Reshaping an antibody Fv against a bacterial FeoA-like protein

The starting design is an antibody Fv, a pair of heavy-chain and light-chain variable domains, that cannot be placed on its target with any confidence. That target is a bacterial ferrous iron transporter FeoA-like domain-containing protein. All structures and binding effects described here are computed, and none is measured.

Starting design: VH: EVQLVESGGGLVQPGGSLRLSCAASGFTFSTTNMNWVRQAPGKGLEWVSWIFSGNSDKYYADSVKGRFTISRDNAKNSLSLQMNSLRDEDTAVYYCARLQIKRYYDFMDVWGQGTTVTVSS VL: DIQMTQSPSSVSASVGDRVTITCRASQGIQKFLAWYQQKPGKAPKFLIYAADKRNSGVPSRFSGSGSGTDFTLTISSLQPEDFATYYCLQTLSFPYTFGGGTKVEIK

Target: MKRGLLPLTMVVPGKEVILVSITGGRGLRVRLTDMGLSEGMKLKVIHSHRRGPCIILVGGTRLILGYGMAQKILVRETITSGEDQQ

Predicted starting complex, target first:
């Protein structure tokens, strides 16, 4: 499959991604929805460490997601970054 | 050492246009997010605009949306602010500022000396 | 937009005094708050990020605290070089917004 799904924790900072699914239980899904995250949304990863929090930008607002939480968010990359179009 | 140097300020009539430049040195400009901030005479600081290192994402204060355009040339280590339809309230010192991220938090760590824009009849 | 209300707008103090400056955000900003110092005719100088983390080289008499909506910058023993205007900045969401500033001046 060419789309390449990956956990949010694996995304290179600066990349725009689309939220595809949340693989955690109902409690996590509710918490993420309350934070304003839903499937199909565009996110930009501002900062990511393998063992630390992930920072994303959603509609101009920053969210800090814990490592465990971010691992359970599956995304795919988009082609909208200006750096990719050299 | 890291330096930012603004230029292009001057006197302009209301409705006029002006283009500010900011020359960056001493750091990797092409991977660094940048801001413009202004300060009207005797007033506080006002954030104007932010640009992503890749030139794709840009944000503006409501007071300047549709009139100002932030841009960058990563090959020349240059940040720009195109200002159109200038108004009296745009009179200010304009600073460019480097955005850094540490421990997941954004801040403007290095500022230029500023360039003065005066909009007057 | 997130409004930052900074108080007081000015304070008169003597060398050695404790000075406390507050910022209140119109909604929760977690720790997405920075503090800046500005002297007349100069660009702002970065002091504190993440509400409470000093920049390298900032004297320990400067301390920040707070999370959510209420934030404080404290100068524990004011020095002659500390007479300046201080600004908070929220960076949780665009547009970024500064507080109105607090001018610390000699009594």

Residues are numbered sequentially along each chain. Each variant is made from, and compared with, the best design so far, called the template.

Q: The first variant makes the heavy-chain changes I101F/Y104I in CDR-H3. Neither old residue has contacts that can be assigned. What comes of moving the aromatic ring along the loop?

A: Computed binding goes down, and the starting design remains the template. The variant's placement is also uncertain, so no contact explains the result.

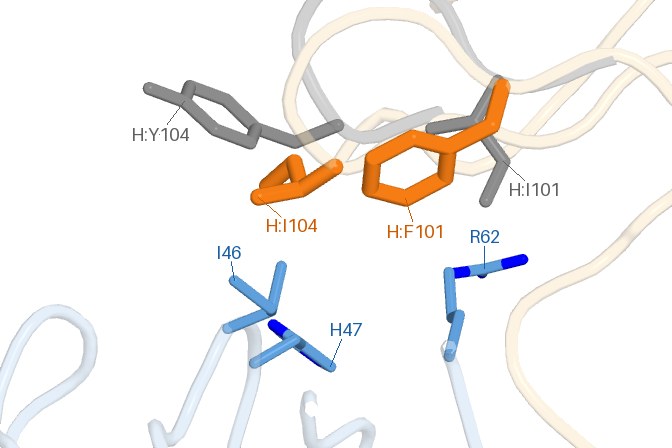
Heavy-chain I101F/Y104I near target I46, H47 and R62, with the old binder laid onto the new pose; old side chains are gray, new ones orange and target residues blue. These views use one predicted model apiece and draw its polar contacts as dashes; some don't hold up in repeat predictions, and the text doesn't count them.

Q: What if heavy-chain I101F is paired with a CDR-H2 change, as K58I/I101F? The old residues' partners are again unknown.

A: Computed binding drops. With a charge removed and a ring added, the Fv still finds no clear position, and the cause stays open.

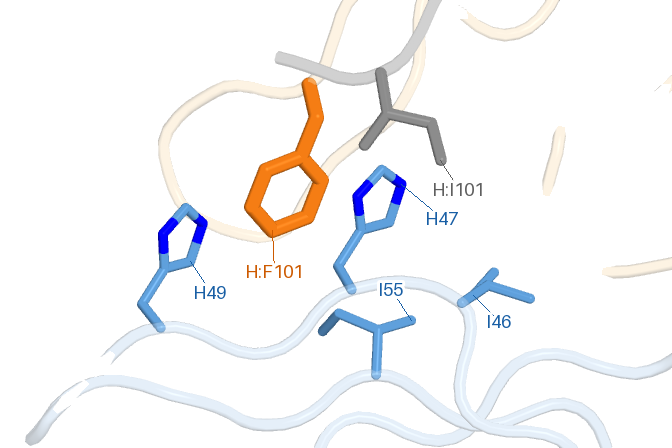
Heavy-chain I101F beside target I46, H47, H49 and I55.

Q: Heavy-chain Y104L and light-chain R54L put leucines into CDR-H3 and CDR-L2, replacing residues with no assignable contacts. How does this variant fare?

A: Computed binding goes up, and both changes enter the template. The Fv now settles on a site formed mostly by target strands. Heavy-chain L104 lies against target P53, I55 and I64, a nonpolar patch that plausibly suits leucine. Light-chain L54 has no lasting contact with the target, though its share of the gain cannot be separated out.

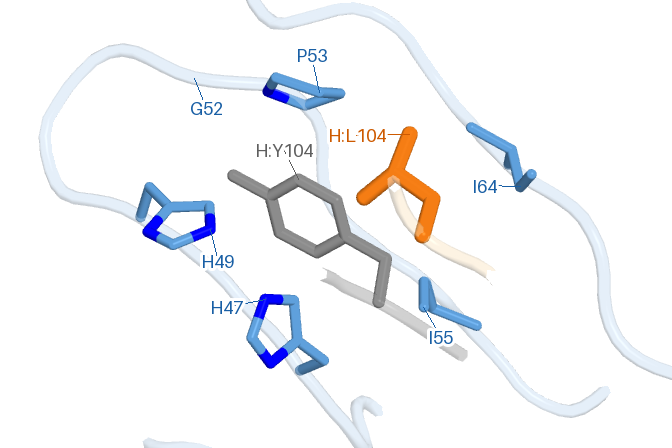
Heavy-chain Y104L with target H47, P53, I55 and I64.

Q: Heavy-chain F52 rests on target P13, G14 and I46, while light-chain L92 makes a backbone-to-backbone hydrogen bond with target R62. What follows from heavy-chain F52Y with light-chain L92Q?

A: The pair lowers computed binding, and the Fv can no longer be placed reliably. Both changes add polar groups to nonpolar positions, which may be costly, but there are no dependable contacts to check this against.

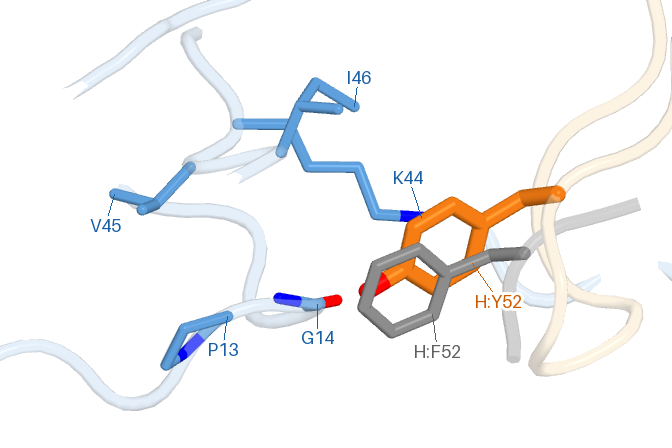
Heavy-chain F52Y near target P13, G14, K44 and I46.

Q: Heavy-chain L99 makes no consistent target contact, and heavy-chain I101 touches target H47. What does L99E/I101M do?

A: Computed binding rises sharply, and this variant becomes the template. Heavy-chain E99 forms a salt bridge with target R62, while heavy-chain M101 keeps target H47 and also reaches I55. Glutamate complements arginine's charge, and unbranched methionine extends farther than isoleucine. Either or both could account for the gain.

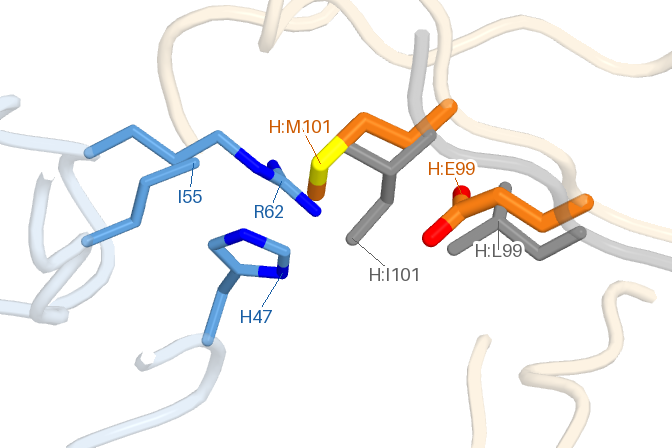
Heavy-chain L99E/I101M with target H47, I55 and R62.

Q: Heavy-chain L104 covers target P53, I55 and I64. Light-chain Y96 lies against target R62 and hydrogen-bonds to it. How do heavy-chain L104N and light-chain Y96W compare?

A: Computed binding falls. Light-chain W96 still touches target R62 but makes no hydrogen bond, and the bond from the light-chain T91 backbone to that arginine also disappears. Heavy-chain N104 keeps leucine's neighbors, now offering them a polar amide. Both the missing bonds and this mismatch may contribute.

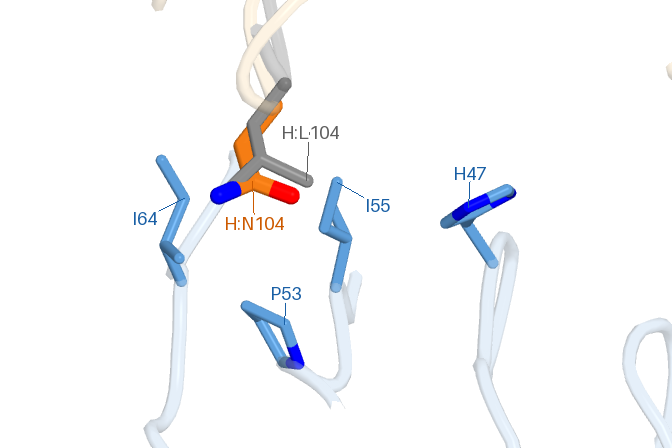
Heavy-chain L104N among target H47, P53, I55 and I64.

Q: Heavy-chain N55 has no regular partner on the target, whereas heavy-chain D106 forms a salt bridge with target R62. What is the effect of N55S/D106W?

A: Computed binding goes down a long way. Heavy-chain S55 stays unengaged, W106 spreads over target I46, H47, I55 and R62, and heavy-chain S56 gains a hydrogen bond to target K44. The added contact probably cannot repay the loss of a negative charge beside the arginine.

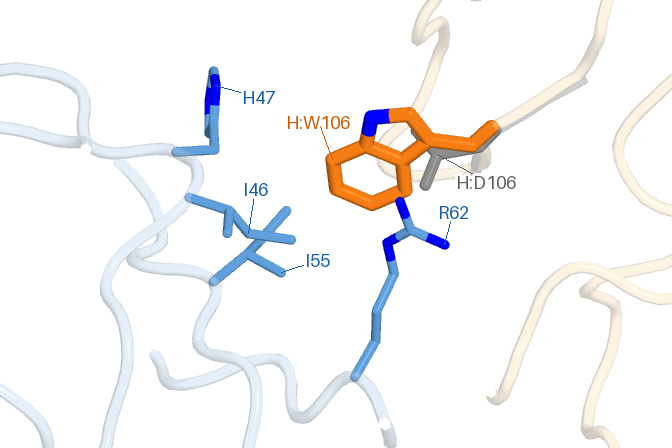
Heavy-chain D106W beside target I46, H47, I55 and R62.

Q: In the current template, heavy-chain F52 still meets target P13, G14 and I46, and light-chain L92 leans on target T61 and R62 besides making its backbone bond. What does heavy-chain F52Y with light-chain L92Q do in this setting?

A: Computed binding is again lower, though now the contacts can be read. Heavy-chain Y52 touches target G14 and hydrogen-bonds to its backbone, but leaves P13 and I46. Light-chain Q92 keeps target T61 and the backbone bond, trading its packing against R62 for a hydrogen bond to that residue's backbone. Elsewhere, heavy-chain S56 bonds to target K44 and heavy-chain Y105 meets target I64. The lost packing seems to matter more than these additions.

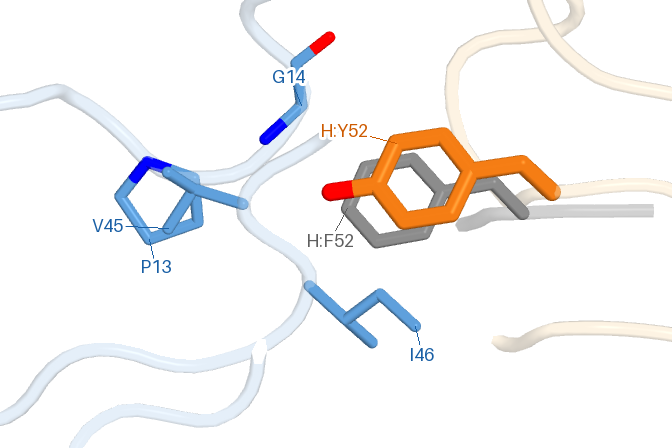
Heavy-chain F52Y with target P13, G14, V45 and I46.

Q: Heavy-chain F52Y/L104I alters the ring on target P13, G14 and I46 and the leucine on target P53, I55 and I64. Which way does computed binding move?

A: It goes down steeply. Heavy-chain Y52 hydrogen-bonds to the backbone of target P13 and G14, but packs only against G14. Heavy-chain I104 keeps the same partners, while light-chain L92 loses target T61. Reduced packing may be responsible, or isoleucine's branching may fit less well, although its contacts do not show this.

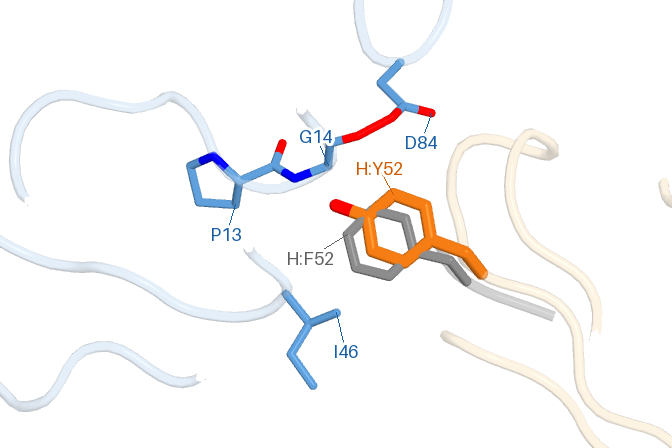
Heavy-chain F52Y near target P13, G14, I46 and D84.

Q: Heavy-chain M101 spans target H47 and I55, and heavy-chain F52 covers target P13, G14 and I46. What happens with F52G/M101N?

A: There is a large fall in computed binding, and the Fv shifts on the target. Heavy-chain G52 holds no stable contact and N101 keeps only target H47, to which heavy-chain D106 now hydrogen-bonds. Removing nonpolar surface from both loops probably takes away support for the original placement.

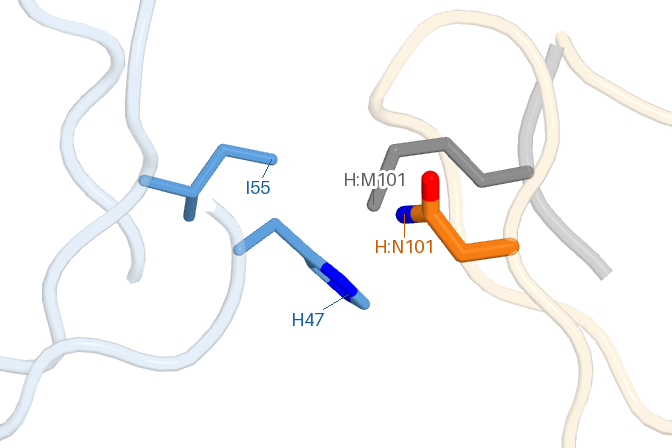
Heavy-chain M101N beside target H47 and I55.

Q: Light-chain T91 and L92 both hydrogen-bond to target R62 through their backbones, and the leucine also touches target T61 and R62. How does T91K/L92F fare?

A: Computed binding is far lower, and the Fv's position becomes uncertain. Lysine might repel the target arginine, or the larger side chains might distort CDR-L3, but neither idea can be confirmed from contacts.

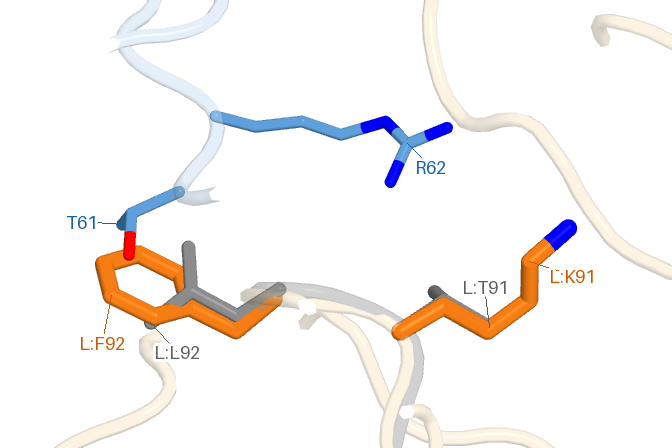
Light-chain T91K/L92F near target T61 and R62, with the variant laid onto the template's pose.

Q: Light-chain L92 sits against target T61 and R62, and light-chain S93 touches and hydrogen-bonds to target T61. What does L92N/S93H bring?

A: It brings computed binding down. Light-chain H93 reproduces serine's contacts, but N92 retains only the backbone bond to target R62. Heavy-chain F52 also loses target P13, while heavy-chain Y105 gains target I64. This suggests that leucine's side chain adds something the backbone bond cannot supply.

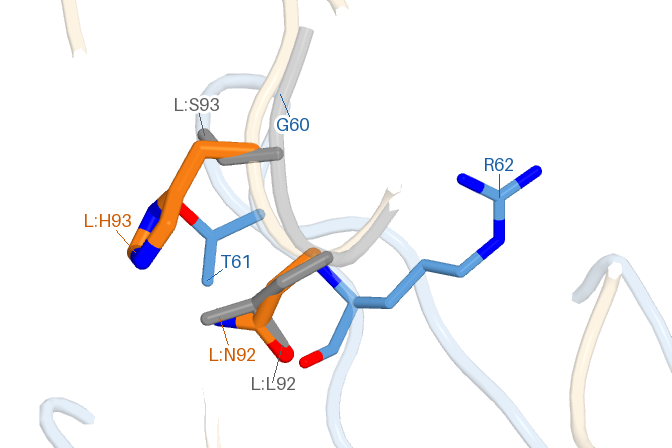
Light-chain L92N/S93H with target G60, T61 and R62.

Q: Heavy-chain M101 touches target H47 and I55, and heavy-chain L104 touches target P53, I55 and I64. What results from M101T/L104I?

A: Computed binding drops heavily. Heavy-chain T101 keeps target H47 but appears too short for I55, while heavy-chain I104 keeps leucine's partners. Light-chain L92 loses target T61, as in the other variant carrying heavy-chain L104I. New hydrogen bonds, from heavy-chain S56 and D106 to target K44 and H47 respectively, apparently do not compensate.

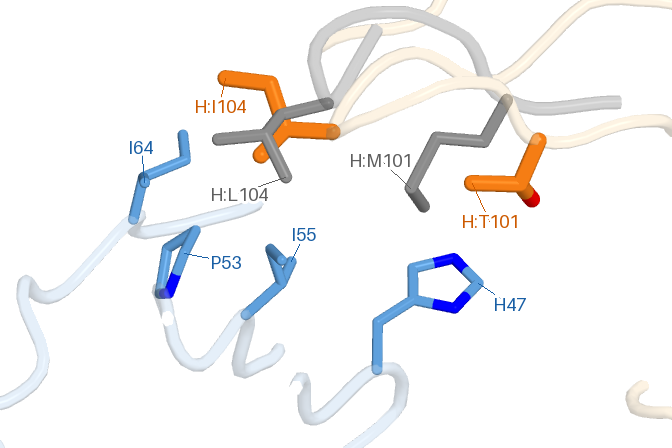
Heavy-chain M101T/L104I among target H47, P53, I55 and I64.

Q: Heavy-chain F52I/N55D replaces the ring on target P13, G14 and I46, along with an asparagine that has no persistent contact. Does computed binding go up or down?

A: It goes down. Heavy-chain I52 only grazes target G14 and I46, and heavy-chain D55 finds no steady partner. Being nonpolar may not be enough here, since isoleucine lacks the ring's breadth and reach.

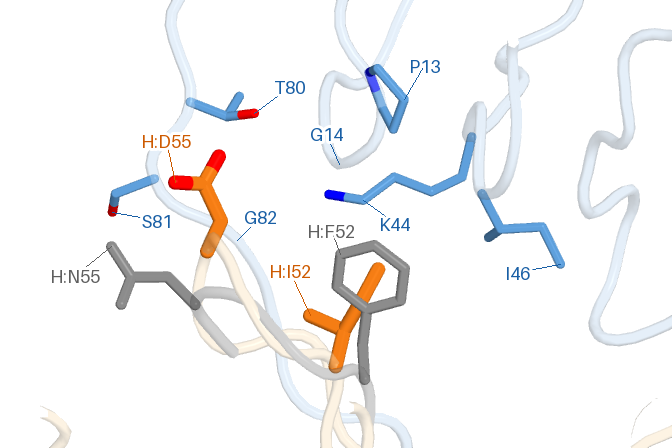
Heavy-chain F52I/N55D near target P13, G14, K44 and I46.

Q: Light-chain F32 lies against target R62 and I64, and heavy-chain F52 against target P13, G14 and I46. What about heavy-chain F52Y with light-chain F32L?

A: Computed binding falls markedly, so the template stands. Heavy-chain Y52 hydrogen-bonds to the target G14 backbone and keeps G14 and I46, but loses P13. Light-chain L32 merely brushes target R62 and leaves I64. Thinner packing at both sites is the likely cause.

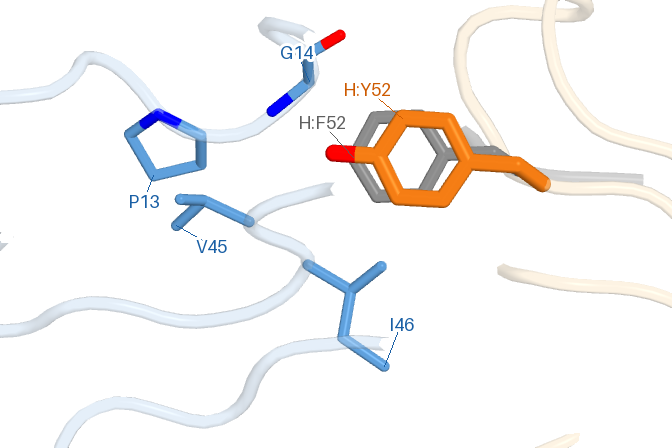
Heavy-chain F52Y beside target P13, G14, V45 and I46.

The best design overall carries heavy-chain L99E/I101M/Y104L and light-chain R54L. Its computed binding is far above that of the starting design, and its interface is predicted with moderate confidence.

Final design: VH: EVQLVESGGGLVQPGGSLRLSCAASGFTFSTTNMNWVRQAPGKGLEWVSWIFSGNSDKYYADSVKGRFTISRDNAKNSLSLQMNSLRDEDTAVYYCAREQMKRLYDFMDVWGQGTTVTVSS VL: DIQMTQSPSSVSASVGDRVTITCRASQGIQKFLAWYQQKPGKAPKFLIYAADKLNSGVPSRFSGSGSGTDFTLTISSLQPEDFATYYCLQTLSFPYTFGGGTKVEIK

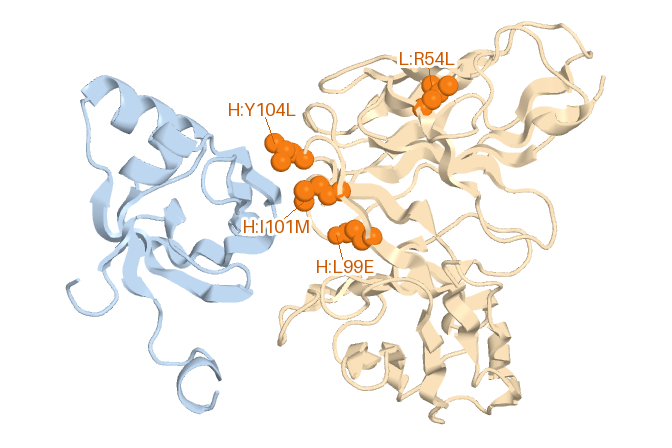
The final complex, with the target pale blue, the binder pale orange and side chains that differ from the start as orange spheres.

The predictions favor a binder that surrounds target R62. Acidic side chains at heavy-chain 99 and 106 supply salt bridges, light-chain Y96 and the backbones of light-chain T91 and L92 supply hydrogen bonds, and light-chain F32 lays a ring alongside.

Around that center they favor well-fitted nonpolar side chains: heavy-chain F52 on target P13, G14 and I46, the long heavy-chain M101 on target H47 and I55, heavy-chain L104 on target P53, I55 and I64, and light-chain L92 on target T61, to which light-chain S93 hydrogen-bonds. The modelled interface also pairs heavy-chain D57 with target K44 and sets heavy-chain Y59 and light-chain F94 on target L57 and G60, though no variant tests these three positions.

The predictions disfavor trading an acid near target R62 for bulk, adding positive charge there, shrinking the packing residues, or exchanging their nonpolar fit for extra hydrogen bonds, as tyrosine does at heavy-chain 52. Because every variant makes two changes, each preference for a single position remains an inference.